A tyrosine near the C-terminus of 5-hydroxyisourate hydrolase offers a binder a broad aromatic surface. It shares the site with two histidines, several nonpolar side chains and a few arginines.

The target sequence is: MSRPVLSTHVLDTSTGTPAVGLFVDLYKKRDESWTLWHSTTTSGDGRVQFPFSQDSMAAGTYKLKFNVEDYFKKNDKATLYPFVEIVFKVSEGAHYHIPLLLSPYGYTTYRGS

The starting design, a 71-residue minibinder, is: SDEEDKQMEIKATLNVIPMKYAELRYLKIKLRNAIKNGESKKEIERLKKQIIQVPKQIPGIFKFLIDVMNS

Every structure and outcome here is a prediction, with no binding measurement behind it.

Helix 1 of the binder places A12 against that tyrosine, target Y110, while its E9 hydrogen-bonds to target H9 and H97. Helix 2 sets F64 against target H9, V10, L11 and P18. Substitutions are always in the binder, and each variant is compared with the reference, the best design so far.

## Variant 1: M8A, P59V

M8 in helix 1 grazes target Y110, R111 and G112, while P59 in helix 2 has no lasting target contact. The variant outperforms the starting design in silico and becomes the reference. The contacts are unchanged and do not explain the gain, though removing a proline may steady helix 2.

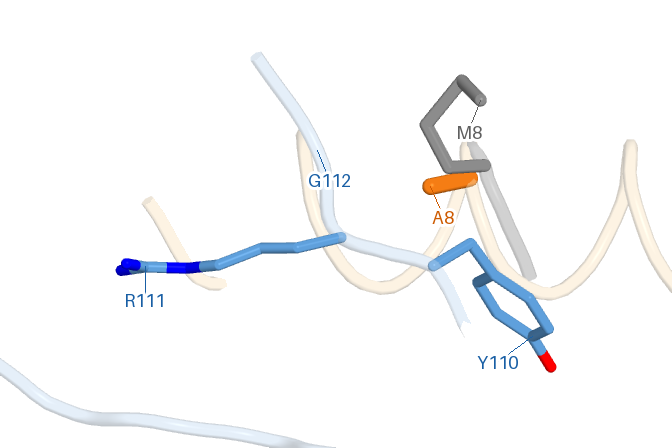
M8A beside target Y110, R111 and G112, with the old side chain gray, the new one orange and target residues blue. Each close-up shows one of several predicted models, with close polar atoms joined by dashes; a bond that most other predictions lack is treated as absent in the text.

## Variant 2: V16L, I61N, D67M

V16 rests on target T13, I61 lies against target G16 and shares a backbone hydrogen bond with it, and D67 forms a salt bridge with target R47. The combination is computed to be strongly unfavorable and is dropped. The binder can no longer be placed reliably, perhaps because separate attachment points are disturbed together.

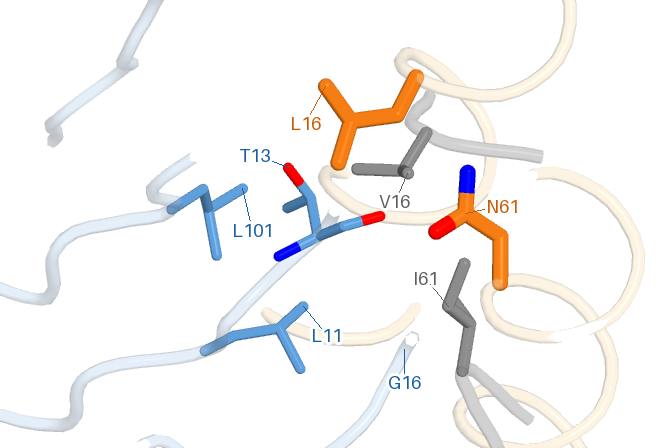
V16L and I61N with target L11, T13, G16 and L101.

## Variant 3: D2E, A8S

D2 forms a salt bridge with target R3, and A8 brushes the target's Y110–G112 tail. The variant is level with the reference by the score and is not kept. E2 touches R3 without the salt bridge, S8 remains peripheral, and binder D5 loses its pairing with target R111. These charge pairs may count for little.

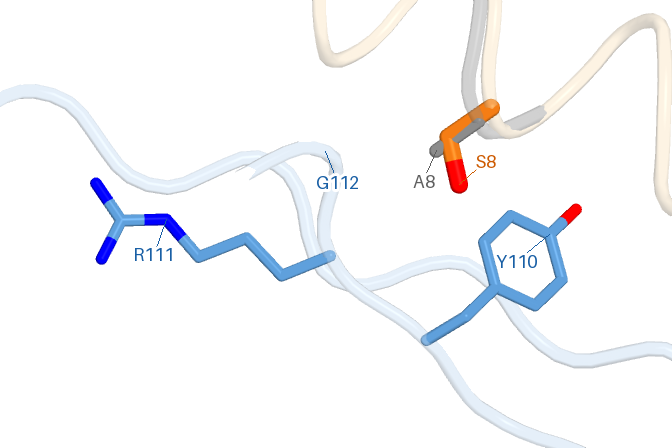
A8S near target Y110, R111 and G112.

## Variant 4: D2I, I52K

D2 pairs with target R3, whereas I52 in helix 2 has no regular target partner. This variant is superior by the score, and both substitutions carry forward. I2 now leans on target H95, and K52 stays out of contact. Either the new packing or a more polar helix surface could be responsible.

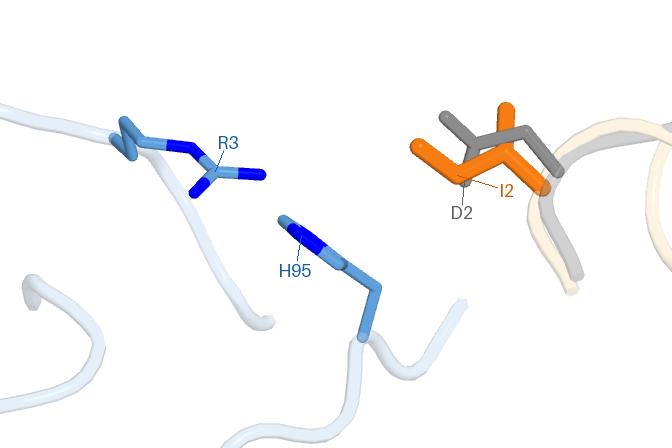
D2I with target R3 and H95.

## Variant 5: A12L, T13V, M69E

A12 touches target Y110, binder T13 skims target L11, and M69 lies off the interface. The set is predicted to boost binding and becomes the reference.

L12 reaches across target P99, L101, T108, T109 and Y110, V13 settles on L11, and E69 stays clear. Nearer the N-terminus, binder D5 switches from target R111 to R3, and I2 leaves target H95. Better burial of a largely nonpolar patch probably explains the gain, although no substitution is tested alone.

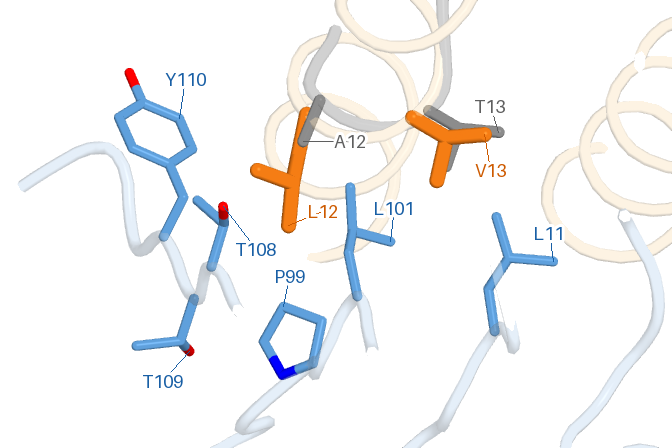
A12L and T13V with target L11, P99, L101 and T108–Y110.

## Variant 6: L12E, V16S

L12 covers the patch beside target Y110, and V16 meets target T13. The variant underperforms badly in silico and is discarded. No dependable binding arrangement emerges. A likely cause is the cost of stripping water from a carboxylate to set it against proline and leucine.

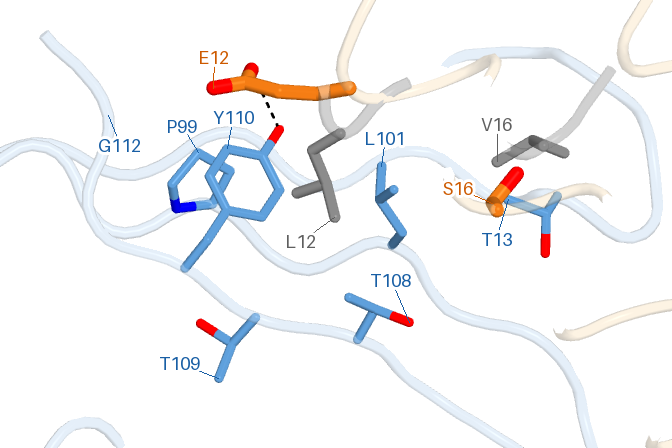
L12E and V16S with target T13, P99, L101 and Y110.

## Variant 7: K20N, G60L

K20 hydrogen-bonds to the backbone of target T13, and G60 sits just within reach of target G16. The pair is far inferior by the score, so the reference stands. The binder's placement becomes uncertain. Asparagine may be too short for the hydrogen bond, and leucine may crowd a loop that glycine leaves room for.

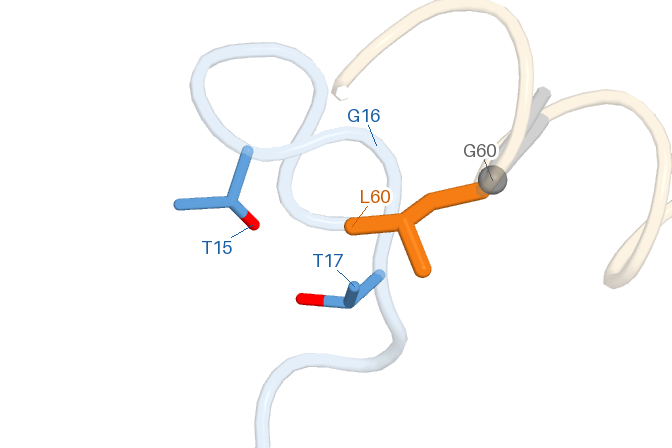
G60L, overlaid on the reference pose, with target T15, G16 and T17.

## Variant 8: I2E, Q57N

In the reference, I2 lies against target R3, while Q57 hydrogen-bonds to the backbone of target S14 and packs against S14 and T15. The variant is predicted to diminish binding and is set aside. E2 still touches R3, and N57 keeps the hydrogen bond but loses the S14 packing. The shorter amide may fit this loop less snugly.

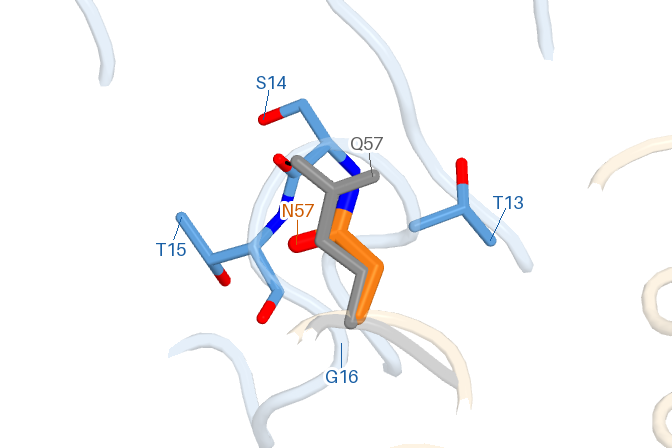
Q57N beside the target's T13–G16 loop.

## Variant 9: E9L, L12F, F64D

E9 bonds to target H9 and H97, L12 covers the Y110 patch, and F64 spans target H9, V10, L11 and P18. The result is computed to be highly unfavorable, and the reference holds. With no trustworthy pose, the cause is uncertain, but putting hydrocarbon beside the histidines and charge on a mostly nonpolar surface plausibly mismatches both regions.

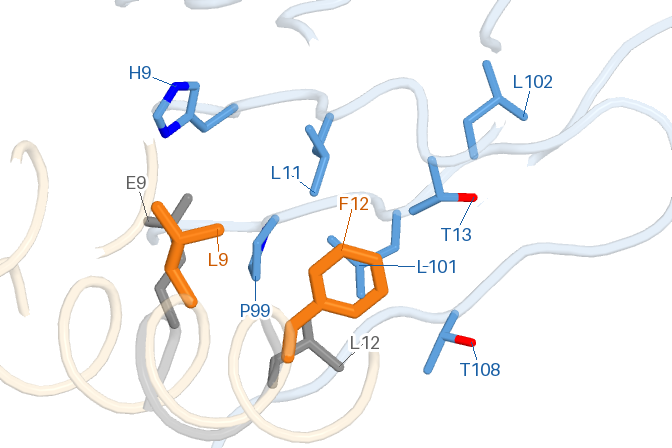
L12F and E9L, overlaid on the reference pose, with target H9, L11, P99, L101 and T108.

## Variant 10: I2M, V13L, I61F

I2 contacts target R3, V13 contacts target L11, and the I61 backbone bonds to target G16. The variant underperforms by a wide margin in silico and is rejected. It finds no well-defined position on the target. All the replacements are nonpolar, which suggests a problem of size or shape.

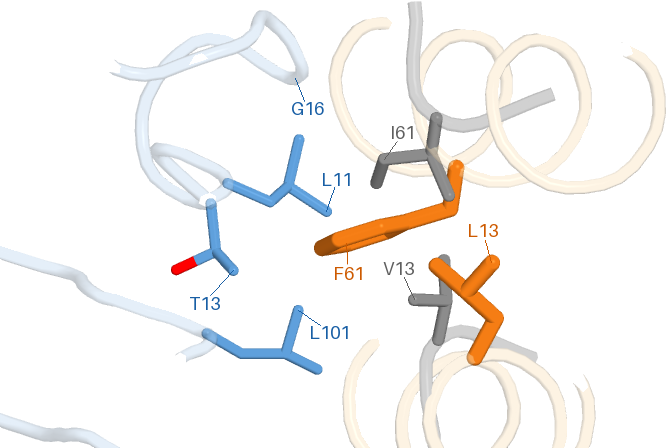
I61F and V13L with target L11, T13, G16 and L101.

## Variant 11: L12Q, S71T

L12 spans the target patch from P99 to Y110, and the terminal S71 grazes target R47. The variant is inferior by the score and is not adopted. T71 gains a hydrogen bond to R47, but Q12 retains only Y110. A polar amide seems a poor substitute for leucine's broad packing.

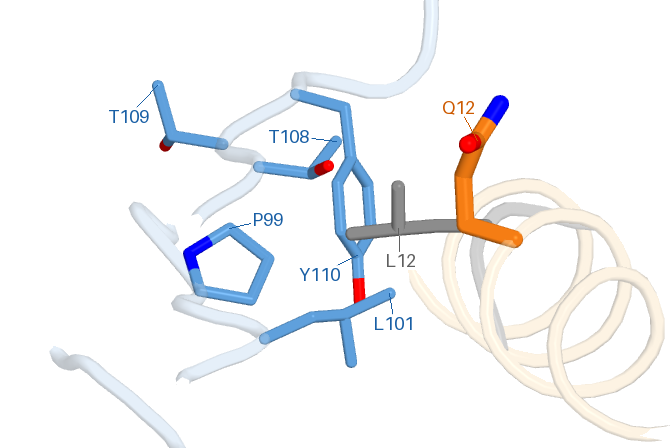
L12Q with target P99, L101 and T108–Y110.

## Variant 12: D5E, L12A, R32K

D5 pairs with target R3 and touches target H97, L12 occupies its patch, and R32 is outside the interface. Binding is predicted to diminish sharply, leaving the reference in place. E5 forms salt bridges with target R3 and R111, K32 stays clear, and A12 reaches only target Y110. An extra charge pair apparently cannot make up for the lost packing.

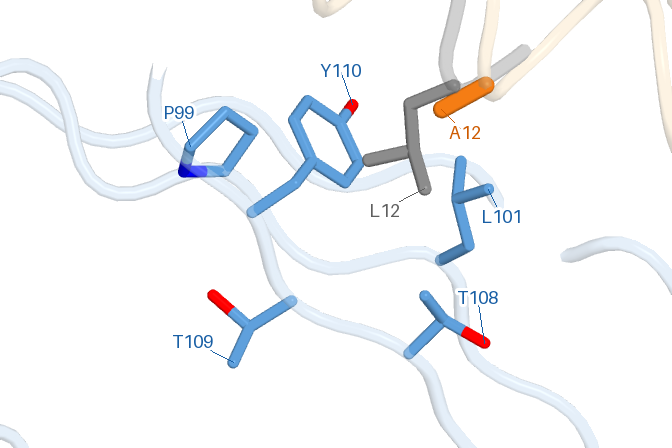
L12A with target P99, L101 and T108–Y110.

## Variant 13: I2D, V16A

I2 rests on target R3, and V16 on target T13. The change is computed to be roughly neutral, and the reference stays. D2 restores the R3 salt bridge, A16 only skims target T13 and L101, and binder I61 replaces V13 against target L11. Either both positions tolerate these changes or their effects cancel.

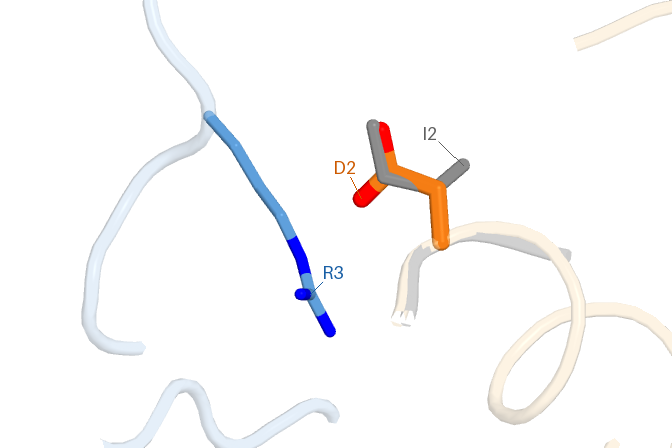
I2D beside target R3.

## Variant 14: E9L, V16L

E9 bonds to target H9 and H97 and touches target P99, while V16 meets target T13. The variant is greatly inferior by the score and is dropped. Its docking is unresolved. Leucine's side chain cannot accept hydrogen bonds from histidine, a likely cause, although extra bulk at position 16 may contribute.

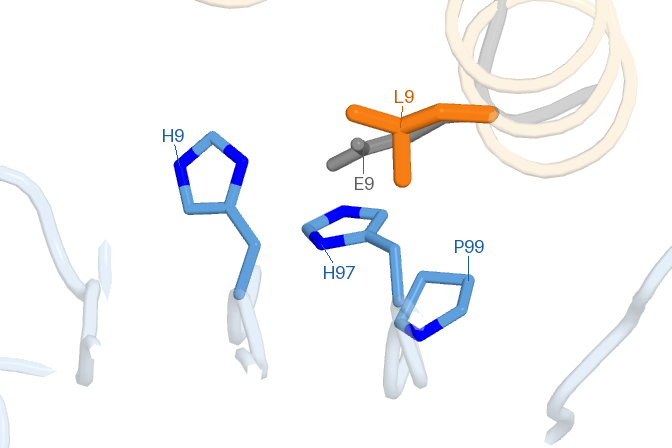
E9L, overlaid on the reference pose, with target H9, H97 and P99.

## Variant 15: D5N, E9K, I61V

D5 pairs with target R3, E9 links the target histidines, and I61 bonds through its backbone to target G16. This set underperforms severely in silico and is not retained. No convincing complex forms. Removing acids and adding a lysine probably suits this arginine-bordered site poorly.

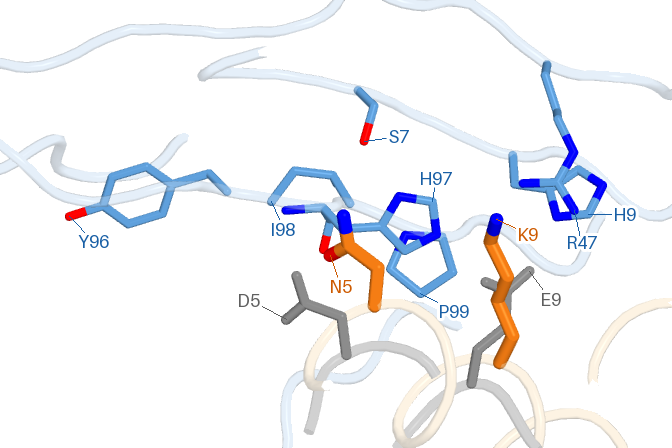
E9K and D5N, overlaid on the reference pose, with target H9, R47, H97 and P99.

## Variant 16: L14K, A22L, F64W

L14 and A22 in helix 1 make no persistent target contact, while F64 lies on target H9, V10, L11 and P18. The variant is computed to be very unfavorable, and the reference remains. W64 keeps the same partners and the others gain none, so the contacts offer no explanation. A strained fit or a disturbed binder fold is possible.

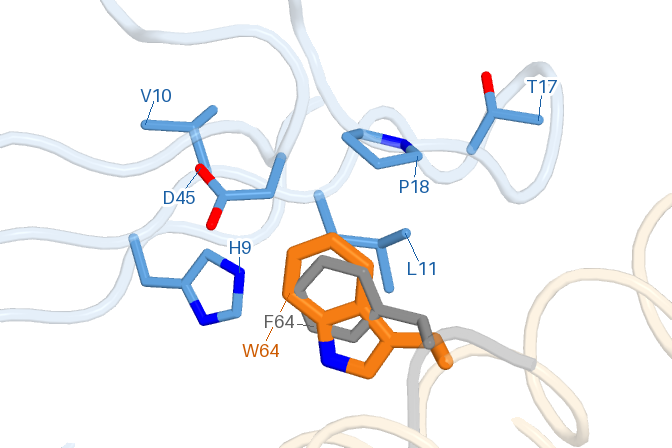
F64W with target H9, V10, L11 and P18.

## Variant 17: S1M, I2T, D67I

The S1 backbone hydrogen-bonds to target R3, which I2 also touches, and D67 pairs with target R47 despite the nearby target D45. Binding is predicted to diminish greatly, and the variant is discarded. M1 meets target H97, T2 hardly reaches R3, and I67 disengages. Binder D5, V13 and I61 also lose contacts, suggesting that weakening both ends loosens the whole interface.

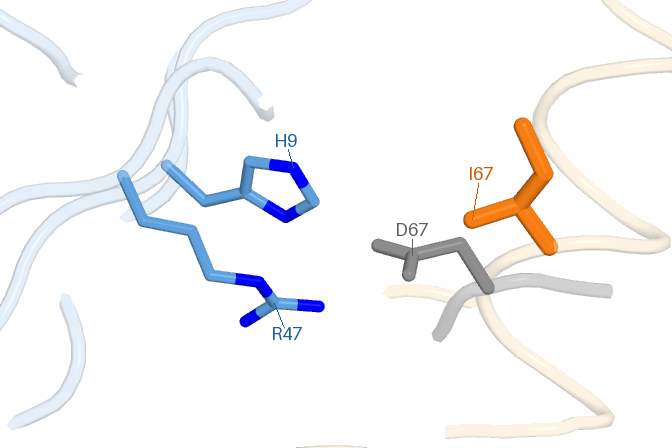
D67I with target H9 and R47.

## Variant 18: V16N, V68E

V16 sits on target T13, and V68 lightly touches target H9 and R47. The variant underperforms in silico and is not kept. E68 bonds to target H9 and H97 and pairs with R47, while N16 makes only glancing contacts. The binder shifts, and its I2 and D5 lose target R3, so the new bonds may come at the expense of existing ones.

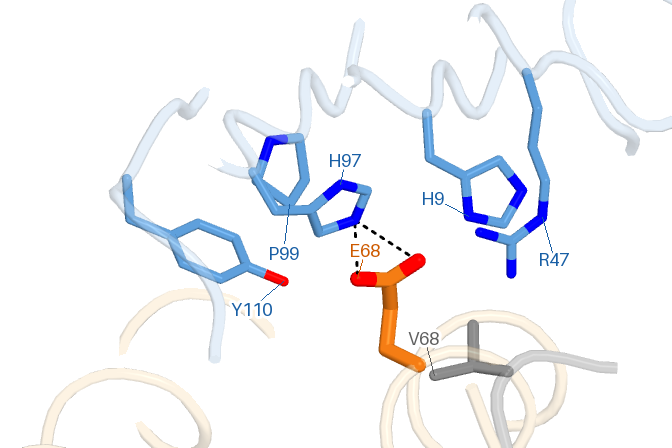
V68E with target H9, R47, H97, P99 and Y110.

## What the target wants

The best design is variant 5, far superior to the start by the score and with a confidently predicted interface. It carries D2I, M8A, A12L, T13V, I52K, P59V and M69E.

Its sequence is: SIEEDKQAEIKLVLNVIPMKYAELRYLKIKLRNAIKNGESKKEIERLKKQIKQVPKQIVGIFKFLIDVENS

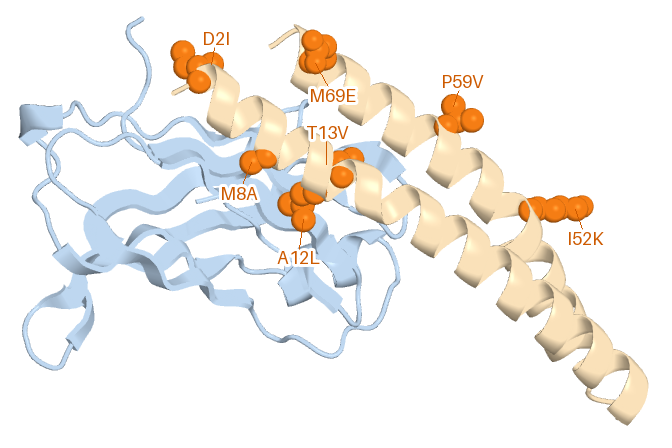
The final complex, with the target pale blue, the binder pale orange and side chains that differ from the start as orange spheres.

The predictions favor a fitted nonpolar center: leucine at binder position 12 on the patch of target P99, L101 and Y110, valine at 13 against target L11, and phenylalanine at 64 over target H9, V10, L11 and P18. Around it, they favor glutamate at 9 for the target histidines and aspartates at 5 and 67 for target R3 and R47. The backbone of the target's T13–G16 loop is held by the binder's long polar K20 and Q57 and by the backbone of I61, with compact residues at 16 and 60 alongside. Position 2 appears more forgiving.

Since the substitutions come in groups, their individual roles remain inferences. With that caution, the predictions argue against small or polar residues at 12, loss of the acid at 9 or 67, added bulk at 13, 16, 60, 61 or 64, and new polar contacts that displace the binder.